# Side-chain swaps in a nanobody against a SiaC family protein

The target is a SiaC family regulatory phosphoprotein domain-containing protein from the Bacteroidota/Chlorobiota group.

Target sequence: MENLIIEGVKSTYFTPQVIFNAETGECSITGESYLEDTWDFYRPILGWLKQYAEEVKNPVTFTFDLTYYNTSSSKCFLDIVKQLKEYQDAGGSVVINWKHPEDDDDIREEAEDYKNFLNIDINIISY

Starting nanobody sequence: QVQLVESGGGLVQPGGSLRLSCAASGFTSSLYDAGWYRQAPGKQRELVARFFPWRPSTYADSVKGRFTISGDNAKNTVYLQMNSLKPEDTAVYYCNADQGFGDGFDDDYEYWGQGTQVTVSS

All structures and effects on binding described here are computed predictions, not measurements.

## Trial 1: P53I/D98E

In the starting binder, the first parent, P53 in CDR2 rests against target F117, while D98 in CDR3 holds target K75 through a salt bridge and a backbone hydrogen bond. P53I/D98E is predicted to make the binder much looser than the parent, which is kept. The variant has no reliable placement on the target, so contacts cannot show which swap is responsible.

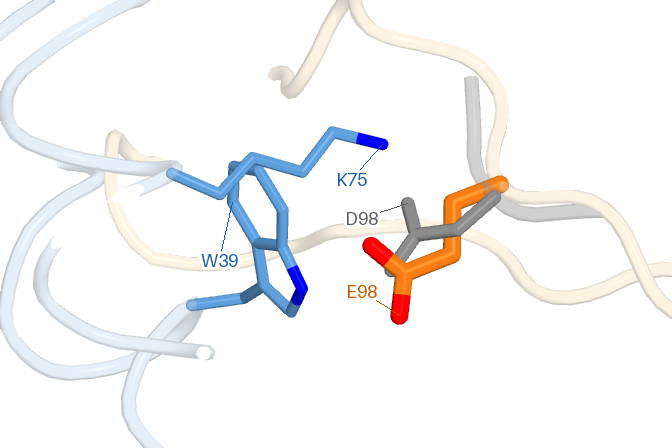
D98E near target W39 and K75, with the variant laid onto the parent's pose, the old side chain in gray, the new one in orange and target residues in blue. Throughout, dashed lines are the polar contacts of just the one model drawn; the description keeps to bonds found in a majority of the models.

## Trial 2: D33I/G104D

Binder D33, in CDR1, forms a salt bridge with target K75, whereas G104 in CDR3 has no lasting contact. With D33I/G104D, the modelled interaction is undermined, and the parent stays. The bound arrangement becomes uncertain. The pair removes a charge beside the lysine and adds one elsewhere, but the two effects cannot be separated.

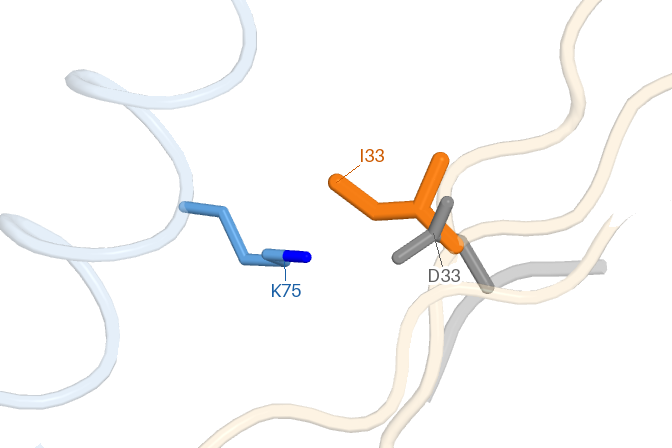
D33I beside target K75.

## Trial 3: D33E/F101V

D33E lengthens the binder acid paired with target K75. F101V shrinks a CDR3 side chain that lies against target W39, Y42, R43, L46 and D79. According to the prediction, D33E/F101V likely diminishes binding greatly, and it is dropped. No dependable complex emerges. The longer acid may fit poorly, or the β-branched valine may constrain the loop.

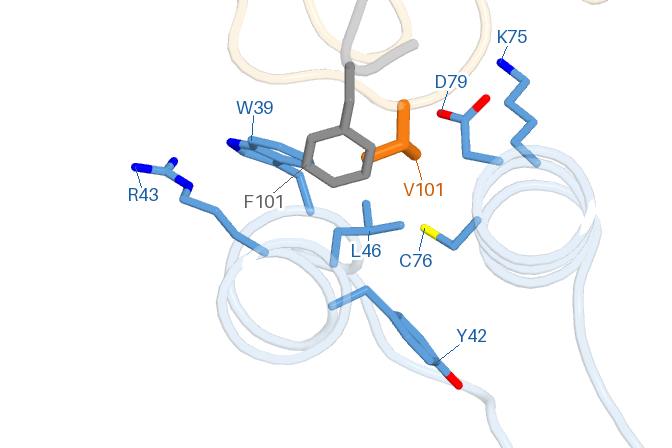
F101V among target W39, Y42, R43, L46 and D79.

## Trial 4: F101L/D103N

Leucine now replaces binder F101 on the patch around target W39 and L46, and D103N neutralizes a CDR3 residue that only grazes target K50. The F101L/D103N variant is predicted to be a far weaker binder than the parent and is set aside. It cannot be placed with confidence, leaving the cost of these two modest swaps unexplained.

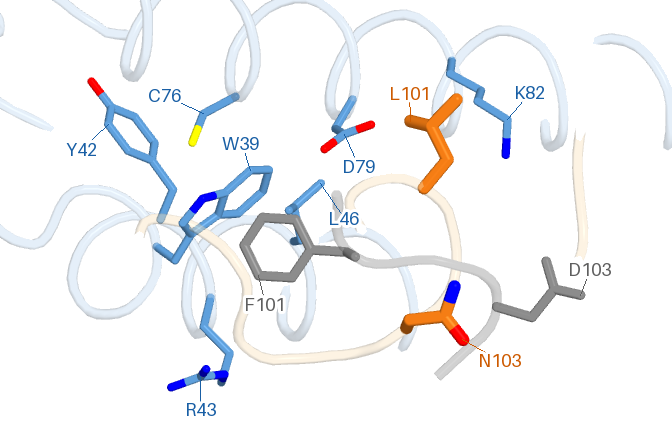
F101L/D103N laid onto the parent's pose, near target W39, L46, D79 and K82.

## Trial 5: L31W/W54F

Binder L31 in CDR1 touches target L78, K82 and F117, and binder W54 in CDR2 lies against target K75, L78, Y114 and F117. L31W/W54F leaves the computed hold on the target much looser, so the parent stands. Neither new ring has a trustworthy position. Enlarging one side chain while shrinking the other may spoil their fit to a shared hydrophobic surface.

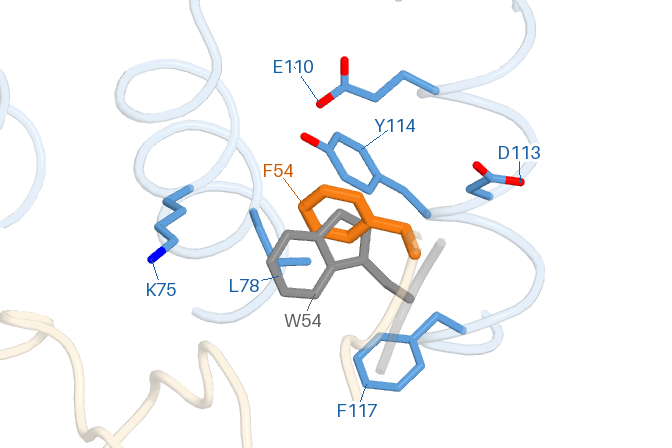
W54F with target K75, L78, E110, Y114 and F117.

## Trial 6: D98E/G104D

Two CDR3 swaps return in a new pairing, lengthening D98, a salt-bridge partner of target K75, and putting an acid at G104, which has no stable partner. In the prediction, D98E/G104D seems to help binding, and the variant becomes the parent.

Binder E98 keeps the backbone hydrogen bond to target K75, though not the salt bridge, and binder D104 finds no steady contact. Elsewhere, binder L31 gains packing against target D79. The local contacts do not explain the gain, which may reflect a change in loop shape.

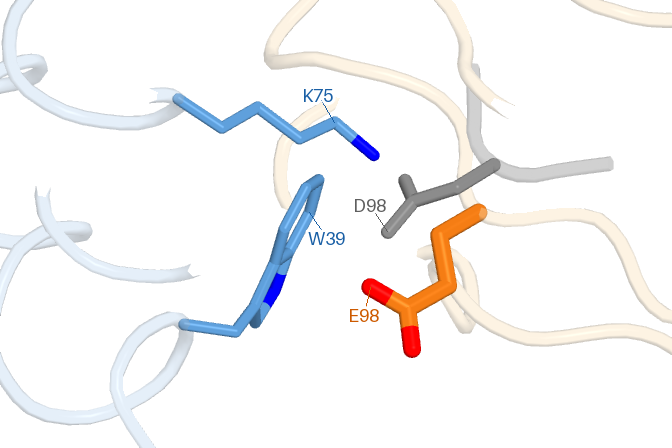
D98E alongside target W39 and K75.

## Trial 7: P53I/D106N

Binder P53 sits against target F117, while D106 in CDR3 makes no persistent contact. P53I/D106N is expected to make the binder much looser than the parent, and is not kept. Without a credible bound structure, the cause stays open. P53I has now appeared in two unfavorable pairs, but neither isolates it.

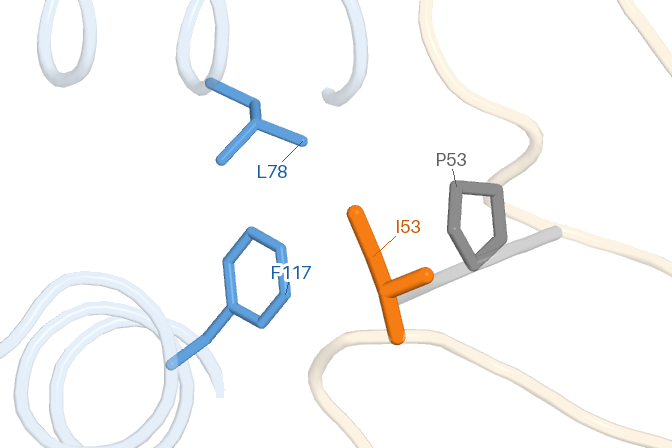
P53I facing target L78 and F117.

## Trial 8: W54H/Y109W

W54H puts a smaller, more polar ring where the binder meets target K75, L78, Y114 and F117. Y109W enlarges a CDR3 ring that leans on target W39. With these swaps, the predicted interaction is severely undermined, and the parent remains. The variant finds no convincing position. As in trial 5, a smaller ring at binder position 54 may cover the hydrophobic patch poorly, although a second swap again clouds the inference.

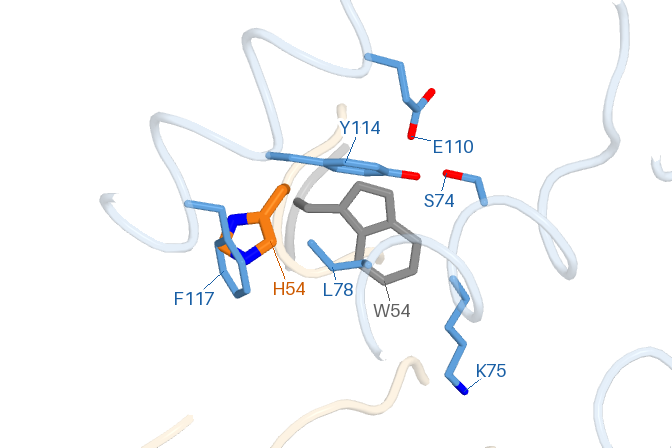
W54H laid onto the parent's pose, among target S74, K75, L78, E110, Y114 and F117.

## Trial 9: D33I/P53I

Isoleucine replaces both binder D33, which packs and pairs its charge with target K75, and binder P53, which touches target F117. The prediction indicates that D33I/P53I likely enhances binding greatly, and this becomes the parent.

Binder I33 packs against target K75, and binder I53 keeps the contact with target F117. CDR1 also rearranges its contacts: L31 leaves target L78, D79 and F117, while binder Y32 settles against target K75 and L78 and hydrogen-bonds to D79. Lysine has a long nonpolar stem, so packing around it may repay the lost salt bridge. Both swaps fare badly in earlier pairings, which suggests that their value depends on each other or on the surrounding sequence.

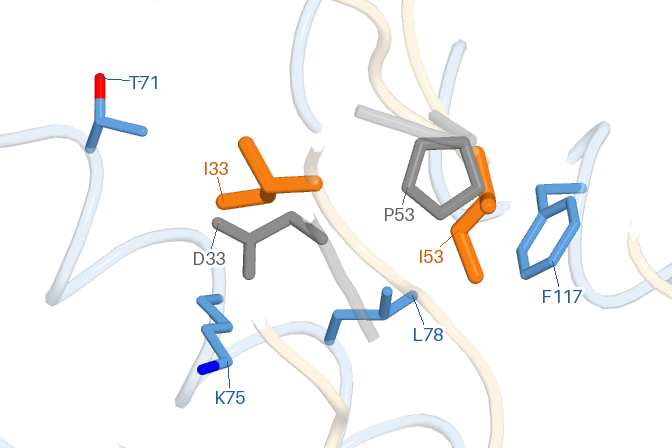
D33I/P53I with target T71, K75, L78 and F117.

## Trial 10: I53T/Y109N

Binder I53 rests on target F117, and binder Y109 has no regular contact in this parent. The I53T/Y109N variant is computed to be a much weaker binder and is discarded. T53 still touches target F117, and binder N109 hydrogen-bonds to target K75, but binder D108 loses both its salt bridge to that lysine and its packing on target W39. The new hydrogen bond may displace a better interaction, and threonine offers the aromatic ring less nonpolar surface.

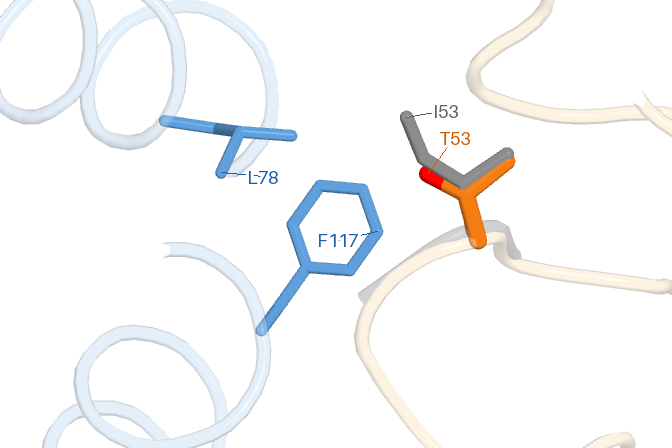
I53T next to target L78 and F117.

## Trial 11: P56I/D104Y

Binder P56 in CDR2 only brushes target D113, and binder D104 has no consistent partner. P56I/D104Y leaves the predicted hold far looser, so the parent is retained. The complex is too uncertain for contacts to explain this. Proline restricts the backbone and aspartate often suits turns, so either residue might support its loop's shape.

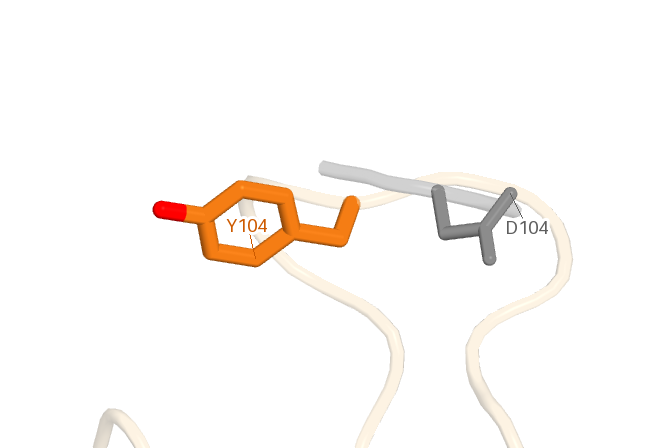
D104Y, with no target residue close enough to be drawn.

## Trial 12: G100E/D108F

In CDR3, G100 lightly touches target K75 and D79, while binder D108 lies against target W39 and forms a salt bridge with K75. As modelled, G100E/D108F seems to hurt binding badly, and the parent stays.

Binder F108 keeps the packing but cannot form the salt bridge, and binder E100 brings its negative charge close to target D79. Binder Y32 shifts its hydrogen bond from target D79 to K82, and binder R55 shifts its own from target S74 to T71. Repulsion and the lost charge pair are both plausible causes.

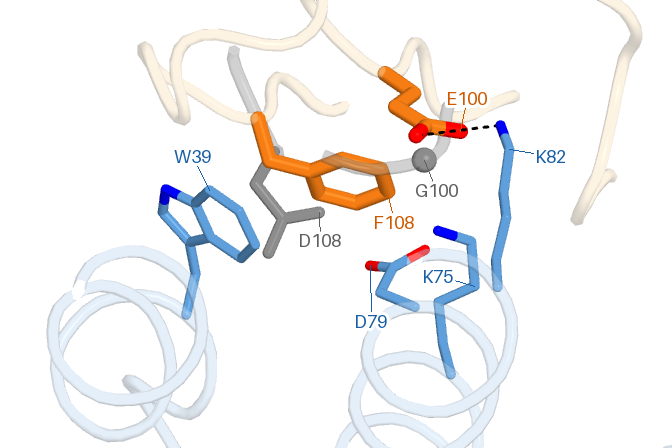
G100E/D108F among target W39, K75, D79 and K82.

## Trial 13: F101L/Y109L

Binder F101 now contacts target W39, L46, C76 and D79, with a backbone hydrogen bond to D79, while binder Y109 remains without a steady partner. F101L/Y109L is predicted to make the binder neither appreciably tighter nor looser, and the parent is kept. L101 preserves all those contacts except target C76, and binder L109 stays unengaged. Neither aromatic ring appears essential in this parent.

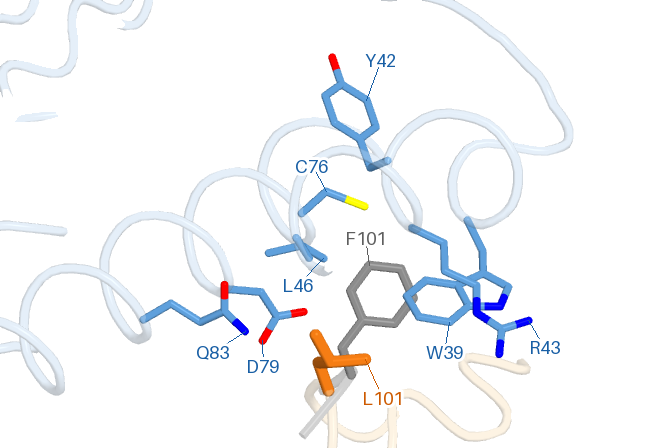
F101L against target W39, L46, C76 and D79.

## Trial 14: R55H/D103Y

Binder R55 in CDR2 hydrogen-bonds to target S74, forms a salt bridge with E110 and rests against D113. Binder D103 just reaches target K50. With R55H/D103Y, the computed interaction is strongly undermined, and neither swap is kept. No clear binding arrangement results. Histidine is shorter than arginine and mostly uncharged, so it probably suits this acidic patch less well, though the tyrosine may also contribute.

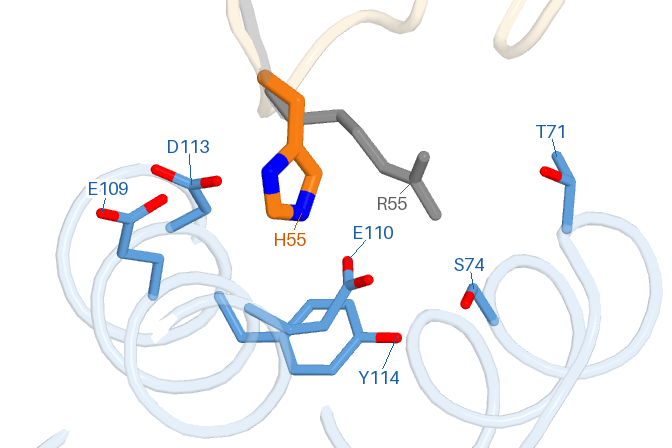
R55H laid onto the parent's pose, near target T71, S74, E110 and D113.

## Trial 15: F101A/D106N

F101A cuts the binder side chain lying on target W39, L46, C76 and D79 down to a methyl group. D106N neutralizes a binder residue in marginal contact with target R43. By the prediction, F101A/D106N likely enhances binding, and the variant becomes the parent.

Binder A101 still touches target W39 and D79 and keeps the backbone hydrogen bond, while binder N106 grazes target W39. Binder F105 gains contact with target G47. The smaller residue may let CDR3 settle closer to that helix, but neither swap can be credited alone.

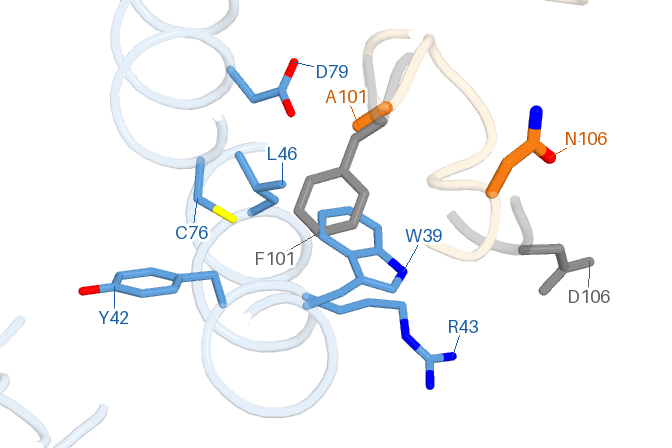
F101A/D106N with target W39, R43, L46, C76 and D79.

## Trial 16: R50H/R55Y

In CDR2, R50 skims target T71, while binder R55 engages target S74, E110 and D113. The R50H/R55Y variant is expected to be a far weaker binder than the parent and is dropped. Its position on the target is unresolved. Together with trial 14, this suggests that the salt bridge to target E110 matters, although R55 is not changed alone in either.

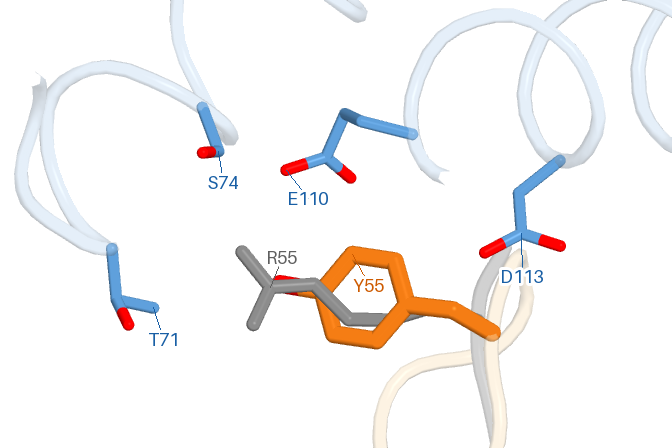
R55Y laid onto the parent's pose, beside target T71, S74, E110 and D113.

## Trial 17: Y32F/F105M

Binder Y32 lies against target K75, L78 and D79 and hydrogen-bonds to D79. Binder F105, in CDR3, spans target W39, L46, G47, K50 and Q83. Y32F/F105M leaves the modelled hold much looser, and the parent stands.

Binder F32 retains only target L78, and binder M105 scarcely reaches target W39 and R43. Binder D103 also loses a backbone hydrogen bond to target K50. The missing hydroxyl and the loss of a broad, rigid ring could each account for part of the decline.

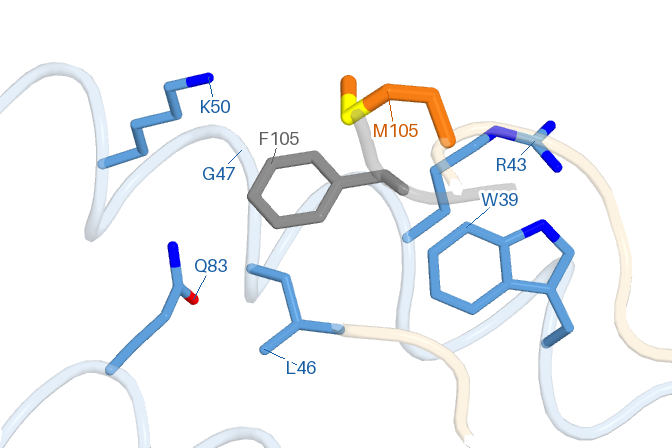
F105M near target W39, R43, L46, G47, K50 and Q83.

## The resulting design and what the target favors

The best design is that of trial 15, which carries D33I/P53I/D98E/F101A/G104D/D106N. Its interface is modelled with confidence, and it is predicted to bind far better than the starting nanobody.

Final sequence: QVQLVESGGGLVQPGGSLRLSCAASGFTSSLYIAGWYRQAPGKQRELVARFFIWRPSTYADSVKGRFTISGDNAKNTVYLQMNSLKPEDTAVYYCNAEQGAGDDFNDDYEYWGQGTQVTVSS

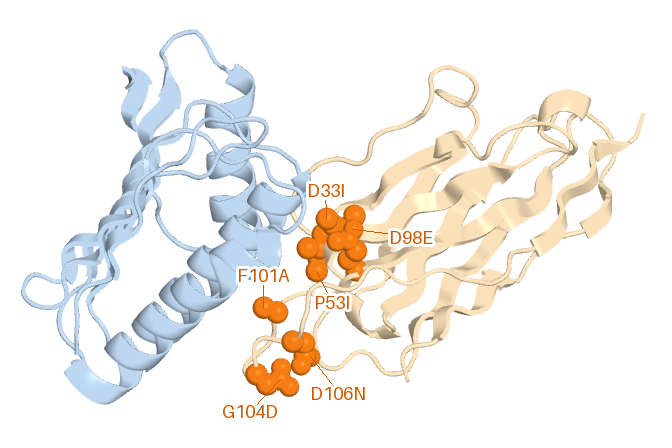
The whole final complex, with the target in pale blue, the binder in pale orange and side chains that differ from the start as orange spheres.

The predictions favor a binder that surrounds target K75 with both nonpolar and polar groups. Binder Y32, I33 and W54 pack against it, E98 and D108 form salt bridges with it in the final design, and Q99 adds a backbone hydrogen bond. Nearby, target D79 is served by hydrogen bonds from binder Y32 and the backbone at position 101.

In CDR2, they favor isoleucine at 53 against target F117, when paired with binder I33. Tryptophan at 54 covers target L78, Y114 and F117 and hydrogen-bonds to E110, and arginine at 55 pairs with that same acid. In CDR3, alanine suffices at 101, while phenylalanine at 105 covers the surface around target W39, L46 and G47.

The predictions disfavor variants with a smaller ring at binder position 54, no arginine at 55, an acid at 100 beside target D79, or disrupted contacts at binder Y32, F105 or D108. Because all these preferences come from paired swaps, and the same swap can fare very differently with another partner, they are best applied as combinations.